# A nanobody against an actinomycete acetone carboxylase

A tryptophan, set in a strand just beyond a run of basic residues, marks the site on this actinomycete acetone carboxylase that the starting nanobody was modelled against. Both ends of the target chain lie nearby.

Target: MTELICSAKGCRSAADWALRWNNPRLHTPDRRKTWLACDSHRQHLEHFLGARSFLRETIPVADLTADD

Starting nanobody: QVQLVESGGGLVQAGGSLRLSCAASGFSIDIALMRWYRQAPGKEREWVAAILGRLARIYYADSVKGRFTISRDNAKNTVYLQMNSLKPEDTAVYYCNVVLLDYDHYLYFYWGQGTQVTVSA

Predicted complex (target, then binder):
Amino acid sequence: MTELICSAKGCRSAADWALRWNNPRLHTPDRRKTWLACDSHRQHLEHFLGARSFLRETIPVADLTADD
Amino acid sequence: QVQLVESGGGLVQAGGSLRLSCAASGFSIDIALMRWYRQAPGKEREWVAAILGRLARIYYADSVKGRFTISRDNAKNTVYLQMNSLKPEDTAVYYCNVVLLDYDHYLYFYWGQGTQVTVSA
Repeated sequence: MTELICSAKGCRSAADWALRWNNPRLHTPDRRKTWLACDSHRQHLEHFLGARSFLRETIPVADLTADD
Repeated sequence: QVQLVESGGGLVQAGGSLRLSCAASGFSIDIALMRWYRQAPGKEREWVAAILGRLARIYYADSVKGRFTISRDNAKNTVYLQMNSLKPEDTAVYYCNVVLLDYDHYLYFYWGQGTQVTVSA
């Protein structure tokens, strides 16, 4: 298991946001990988994933639902 | 392997206090998102509080701010919920929950079995 910090390169800030994503060339449409973002890097990471059509949703970390 | 065991629930009069414990095993709580939820009879489970990661970022639902305090003891791998100024509407089964992230960026969720808190008028 790994630490729950911002996924931006070199950032060690606590994450406020979860960016749920997949790469359609590698993953089924239901697969969800999760990057984490602090407020400062949220838009940067969203743009990176969005430009590649990987981003599926952004939700607050505190609101991550139990999906069973 | 991952286990969460809640304890400390009971019957208390309104205005009273209780401290819940969640003993965790199979992972280190300091790298996790640890949460408390509660579910009253006939209602949906609702989020109460969270403590996140090595920096111990803390979050509360509006309904419990100022009355409840989440904390942890990393040496005991245990999370606590101190509940003060209890009201009858706090009556519920309280659940400990964990969110873990693996090296491939997949999330895993685990739940305890819950502990009953009953607040009498």

All structures and binding outcomes here were computed, and none was measured. Numbering is sequential along each chain. Each trial altered the binder and was compared with the working design, the best one so far.

## I31F and Y106E

Binder I31, in CDR1, touched target M1, while Y106, in CDR3, lay against target R31, R32 and K33. The I31F/Y106E form was predicted to grip more tightly and became the working design. F31 met target E3, and E106 formed salt bridges with target R31 and K33. An acid plausibly suited this basic patch, although either change could have contributed.

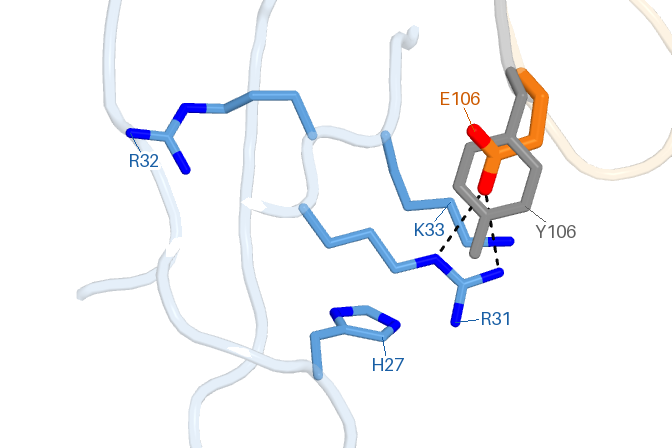
Y106E beside target R31, R32 and K33, with the old side chain gray, the new one orange and target residues blue. Each close-up shows one of several predicted models, with close polar atoms joined by dashes; the discussion ignores those that don't recur across predictions.

## Y59L and L107F

Y59, in CDR2, rested on target A62, and L107, in CDR3, on target R20, T34 and L64. With Y59L and L107F, predicted engagement fell sharply. No reliable pose emerged, so contacts offered no explanation.

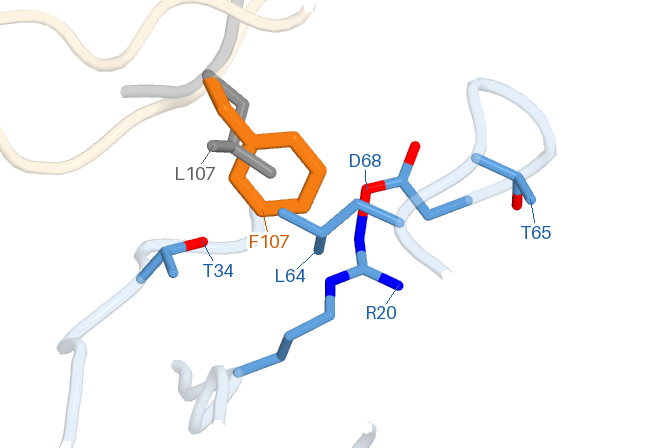
L107F near target R20, T34 and L64.

## V99T and L101I

In CDR3, V99 touched target L64, while L101 paired backbones with target T2 and contacted L36. With V99T and L101I, binding was expected to be better, and both were kept. T99 only grazed the target, but I101 retained the pairing and reached target L4, T34 and L36. Its branched side chain may have fitted this largely nonpolar patch well.

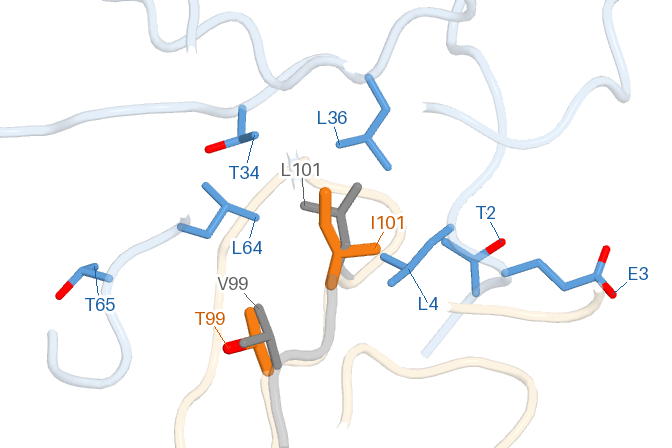
L101I and V99T with target T2, L4, T34, L36 and L64.

## L52V and I101T

L52, in CDR2, contacted target L4 and V61, and I101 covered target L4, T34 and L36. Modelled binding after L52V and I101T was much weaker. V52 scarcely reached the target, T101 lost target T34, and binder R54 lost its salt bridge. Smaller side chains probably left the hydrophobic surface underfilled.

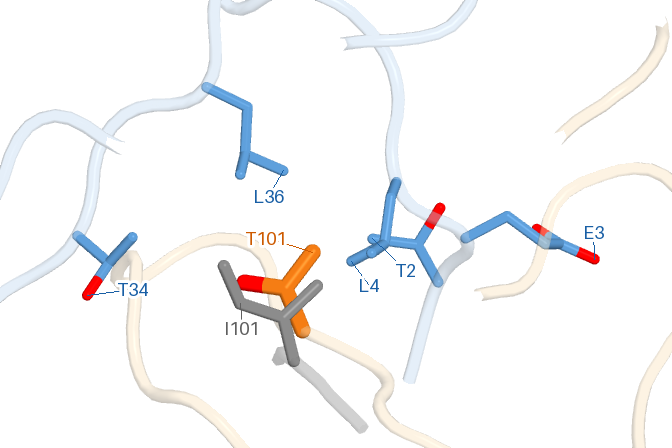
I101T among target T2, L4, T34 and L36.

## L33Q and H105D

Binder L33, in CDR1, lay against target V61 and A62, while H105, in CDR3, hydrogen-bonded to target T34 and touched K33 and W35. The L33Q/H105D form was predicted to grip far less tightly. Q33 shifted to target L4, and D105 traded packing against W35 for a hydrogen bond. Lost nonpolar contact may have outweighed that bond.

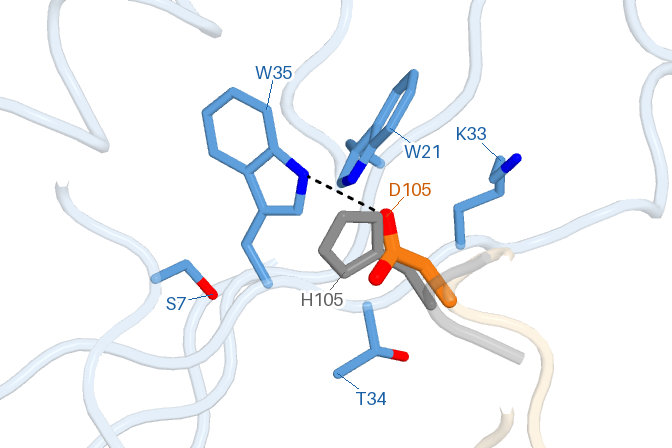
H105D beside target K33, T34 and W35.

## Y59V and F109Y

Y59 touched target A62, and F109, in CDR3, lay along the target's tail from T65 to D68. Y59V with F109Y reduced predicted engagement. V59 seemed too short to cover A62, while Y109 bonded to the T65 backbone but lost D67.

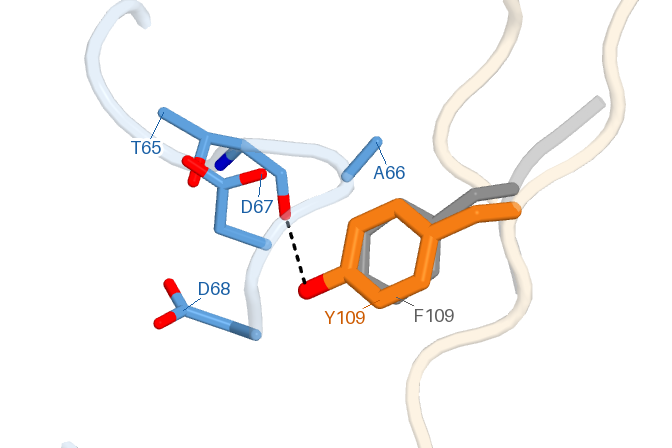
F109Y along target T65 to D68.

## R54K and L107M

R54, in CDR2, formed a salt bridge with target E3, and L107 contacted target T34 and L64. With R54K and L107M, binding was expected to be much poorer. K54 found no stable partner, and M107 kept only L64. Charge alone seemed insufficient at 54, perhaps because lysine lacks arginine's reach and forked tip.

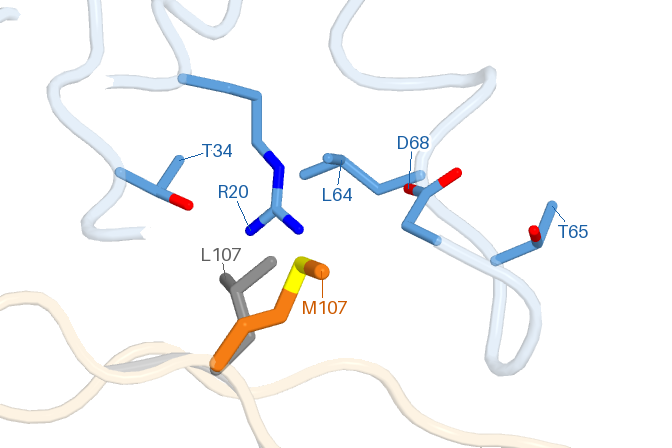
L107M near target R20, T34 and L64.

## R35N and R57Y

Binder R35, in CDR1, hydrogen-bonded to the backbone of target A62, L64 and T65, while R57, in CDR2, paired with target D16. Computed binding after R35N and R57Y was much weaker. Neither replacement held a lasting contact. Asparagine was probably too short, and tyrosine lacked the complementary charge.

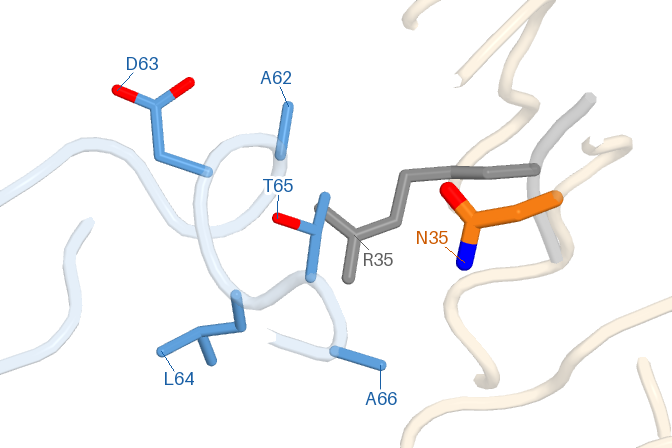
R35N opposite target A62 to A66.

## R54V and I101P

R54 bridged to target E3, and I101 paired backbones with target T2. The R54V/I101P form was predicted to grip far less tightly and yielded no dependable pose. Valine cannot form a salt bridge and proline has no amide hydrogen to donate, so either might have been responsible.

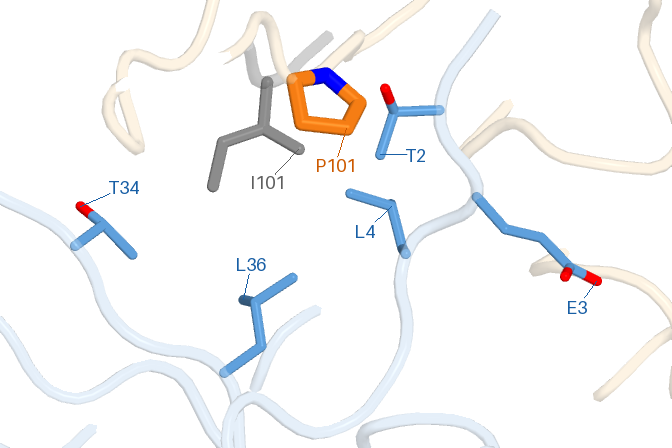
I101P near target T2, L4 and L36.

## L33F and L52F

Binder L33 and L52 both touched target V61, and respectively A62 and L4. L33F with L52F greatly reduced predicted engagement. Both rings kept those partners, and F52 added target A14 and A15, but binder R54 lost E3 and L55 lost A14. The added bulk may have displaced the rest of CDR2.

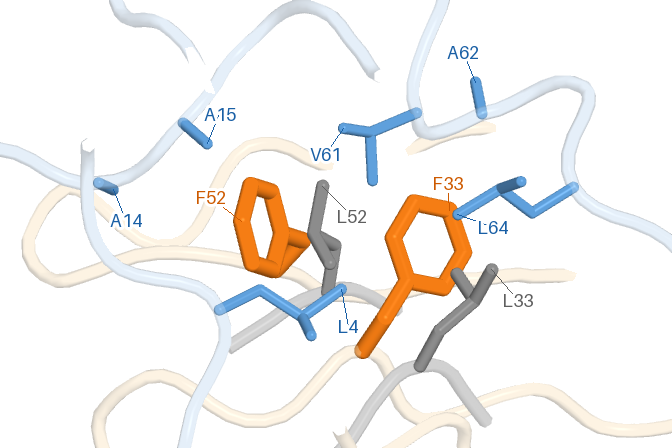
L52F and L33F around target L4, A14, A15, V61 and A62.

## L100Y and L107M

L100, in CDR3, touched target M1, and L107 touched target T34 and L64. With L100Y and L107M, binding was expected to be poorer. Y100 kept M1, while M107 exchanged T34 for target R20, and binder H105 lost a hydrogen bond to T34. Flexible methionine possibly supported that strand less well than leucine.

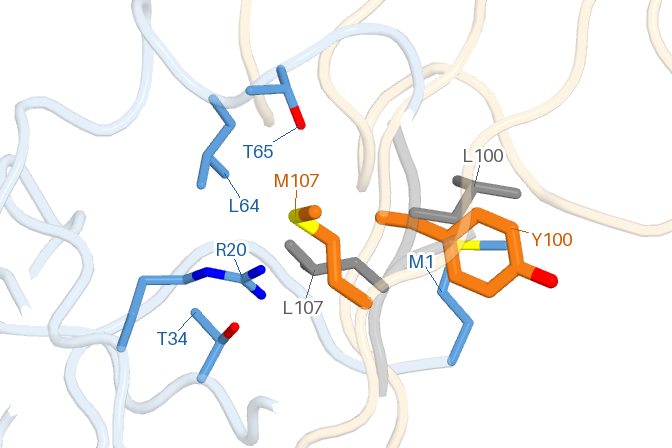
L107M and L100Y with target M1, R20, T34 and L64.

## I101L and H105G

I101 contacted target L4, T34 and L36, while H105 lay against target K33 and W35. Modelled binding after I101L and H105G was weaker. Both backbone pairings survived, but L101 lost L4 and G105 lost all side-chain contact. Backbone bonds apparently needed the surrounding packing.

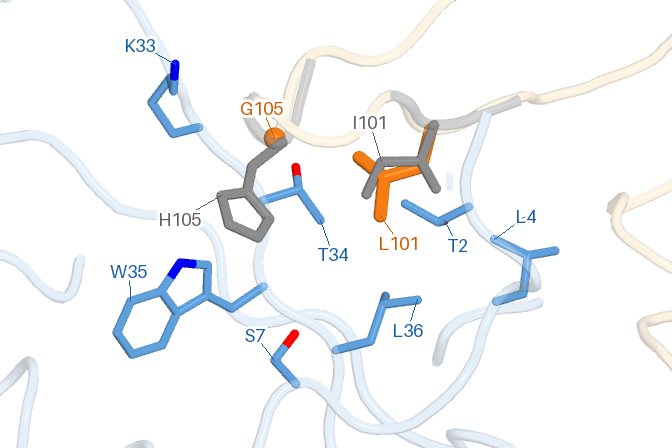
I101L and H105G with target T2, L4 and K33 to L36.

## S28T and I101Y

S28, in CDR1, had no persistent target contact, whereas I101 sat against target L4, T34 and L36. The S28T/I101Y form was predicted to grip more tightly and became the working design. Y101 kept isoleucine's contacts, leaned on target T2 and hydrogen-bonded to the T34 backbone, while binder H105 gave up a bond there. T28 remained out of contact, making tyrosine the likelier contributor, though it was not tested alone.

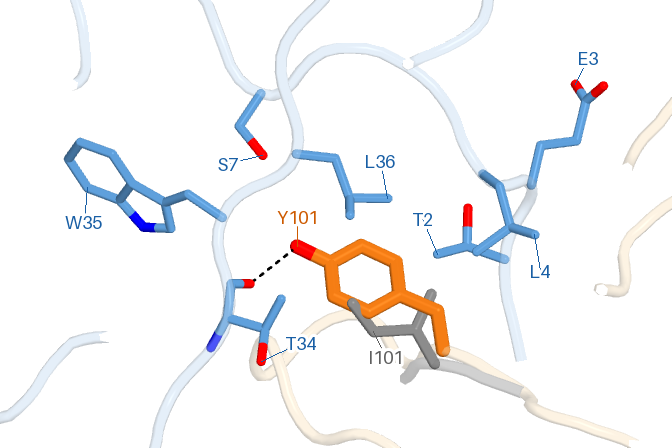
I101Y among target T2, L4, T34 and L36.

## D102Y and F109H

D102, in CDR3, brushed target M1 and T2, and F109 covered target T65 to D68. D102Y with F109H sharply reduced predicted engagement. Y102 rested on M1, and H109 bonded to the A66 backbone but left T65. Binder R35 and N97 also lost bonds to the tail, suggesting that the smaller, polar ring unsettled it.

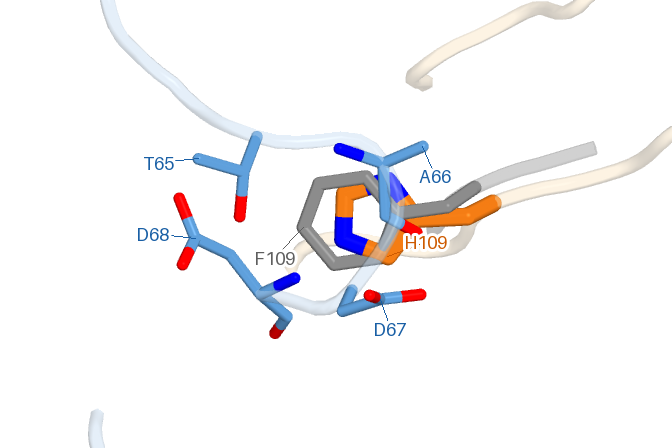
F109H along target T65 to D68.

## N97R and L100Y

N97, in CDR3, hydrogen-bonded to the backbone of target A66, and L100 touched target M1. With N97R and L100Y, binding was expected to be much poorer. Y100 retained M1, while R97 left A66 for a salt bridge with target D67, and binder R35 lost its bond to T65. The new charge pair probably could not replace those backbone bonds.

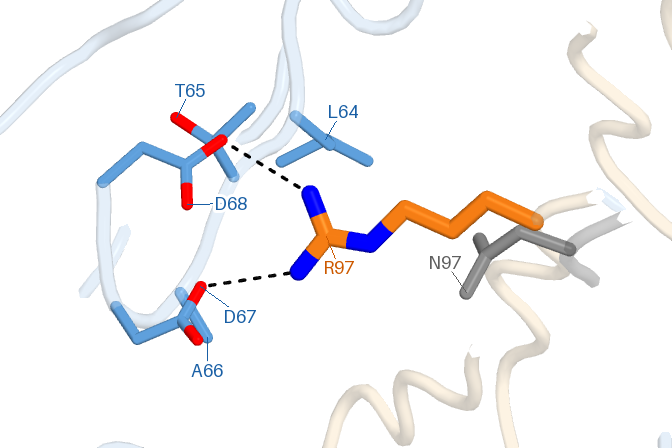
N97R near target T65, A66 and D67.

## A32V and R57Y

Binder A32, in CDR1, grazed target L4, and R57 paired with target D16. Computed binding after A32V and R57Y was much weaker. V32 came no better into contact, and Y57 merely brushed target A14. Both trials containing R57Y thus pointed to the D16 salt bridge, though neither isolated it.

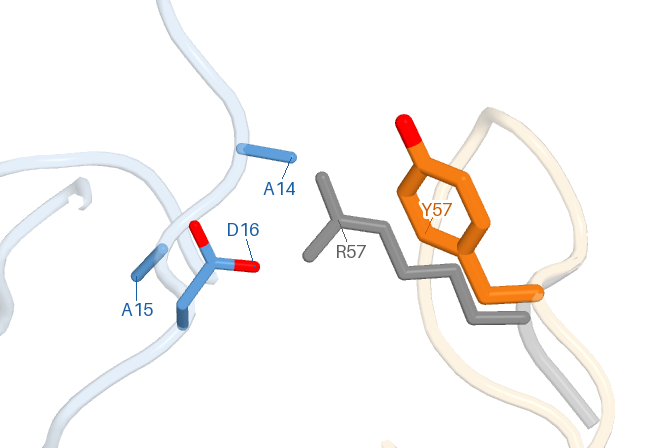
R57Y near target A14, A15 and D16.

## The resulting design

The best design carried S28T, I31F, V99T, L101Y and Y106E. It was predicted to bind far better than the start, with a confidently modelled interface.

Final nanobody: QVQLVESGGGLVQAGGSLRLSCAASGFTIDFALMRWYRQAPGKEREWVAAILGRLARIYYADSVKGRFTISRDNAKNTVYLQMNSLKPEDTAVYYCNVTLYDYDHELYFYWGQGTQVTVSA

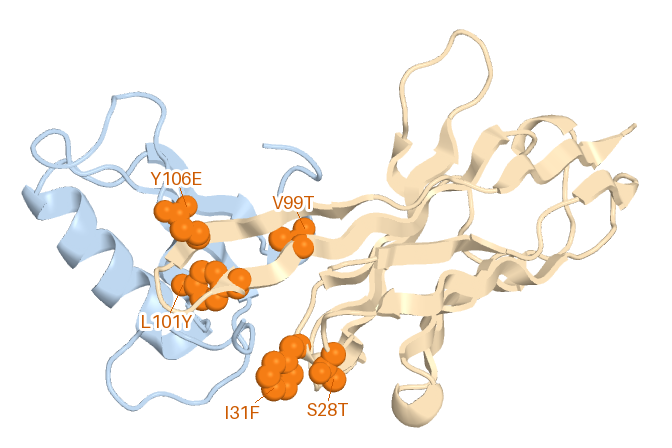
The whole final complex, with the target pale blue, the binder pale orange and side chains differing from the start as orange spheres.

## What this target wants from a binder

Because changes came in pairs, preferences at single positions remain inferences. The predictions favor a CDR3 that pairs backbones with target T2 and T34, through binder positions 101 and 105. Position 101 suits a substantial side chain covering target L4 and L36, with tyrosine in the best design, and 105 suits a ring against target W35.

They also favor complementary charges: binder E106 facing target R31 and K33, and binder R54 and R57 facing target E3 and D16. The target's tail is held by binder R35 and N97, which bond to its backbone, and by F109 lying along it. Leucines at binder 33, 52 and 107, with tyrosine at 59, suit the nonpolar surface around target V61, A62 and L64.

The predictions argue against replacing those arginines, shrinking or enlarging those leucines, placing proline or threonine at 101, and trading established packing or backbone bonds for an isolated new polar contact.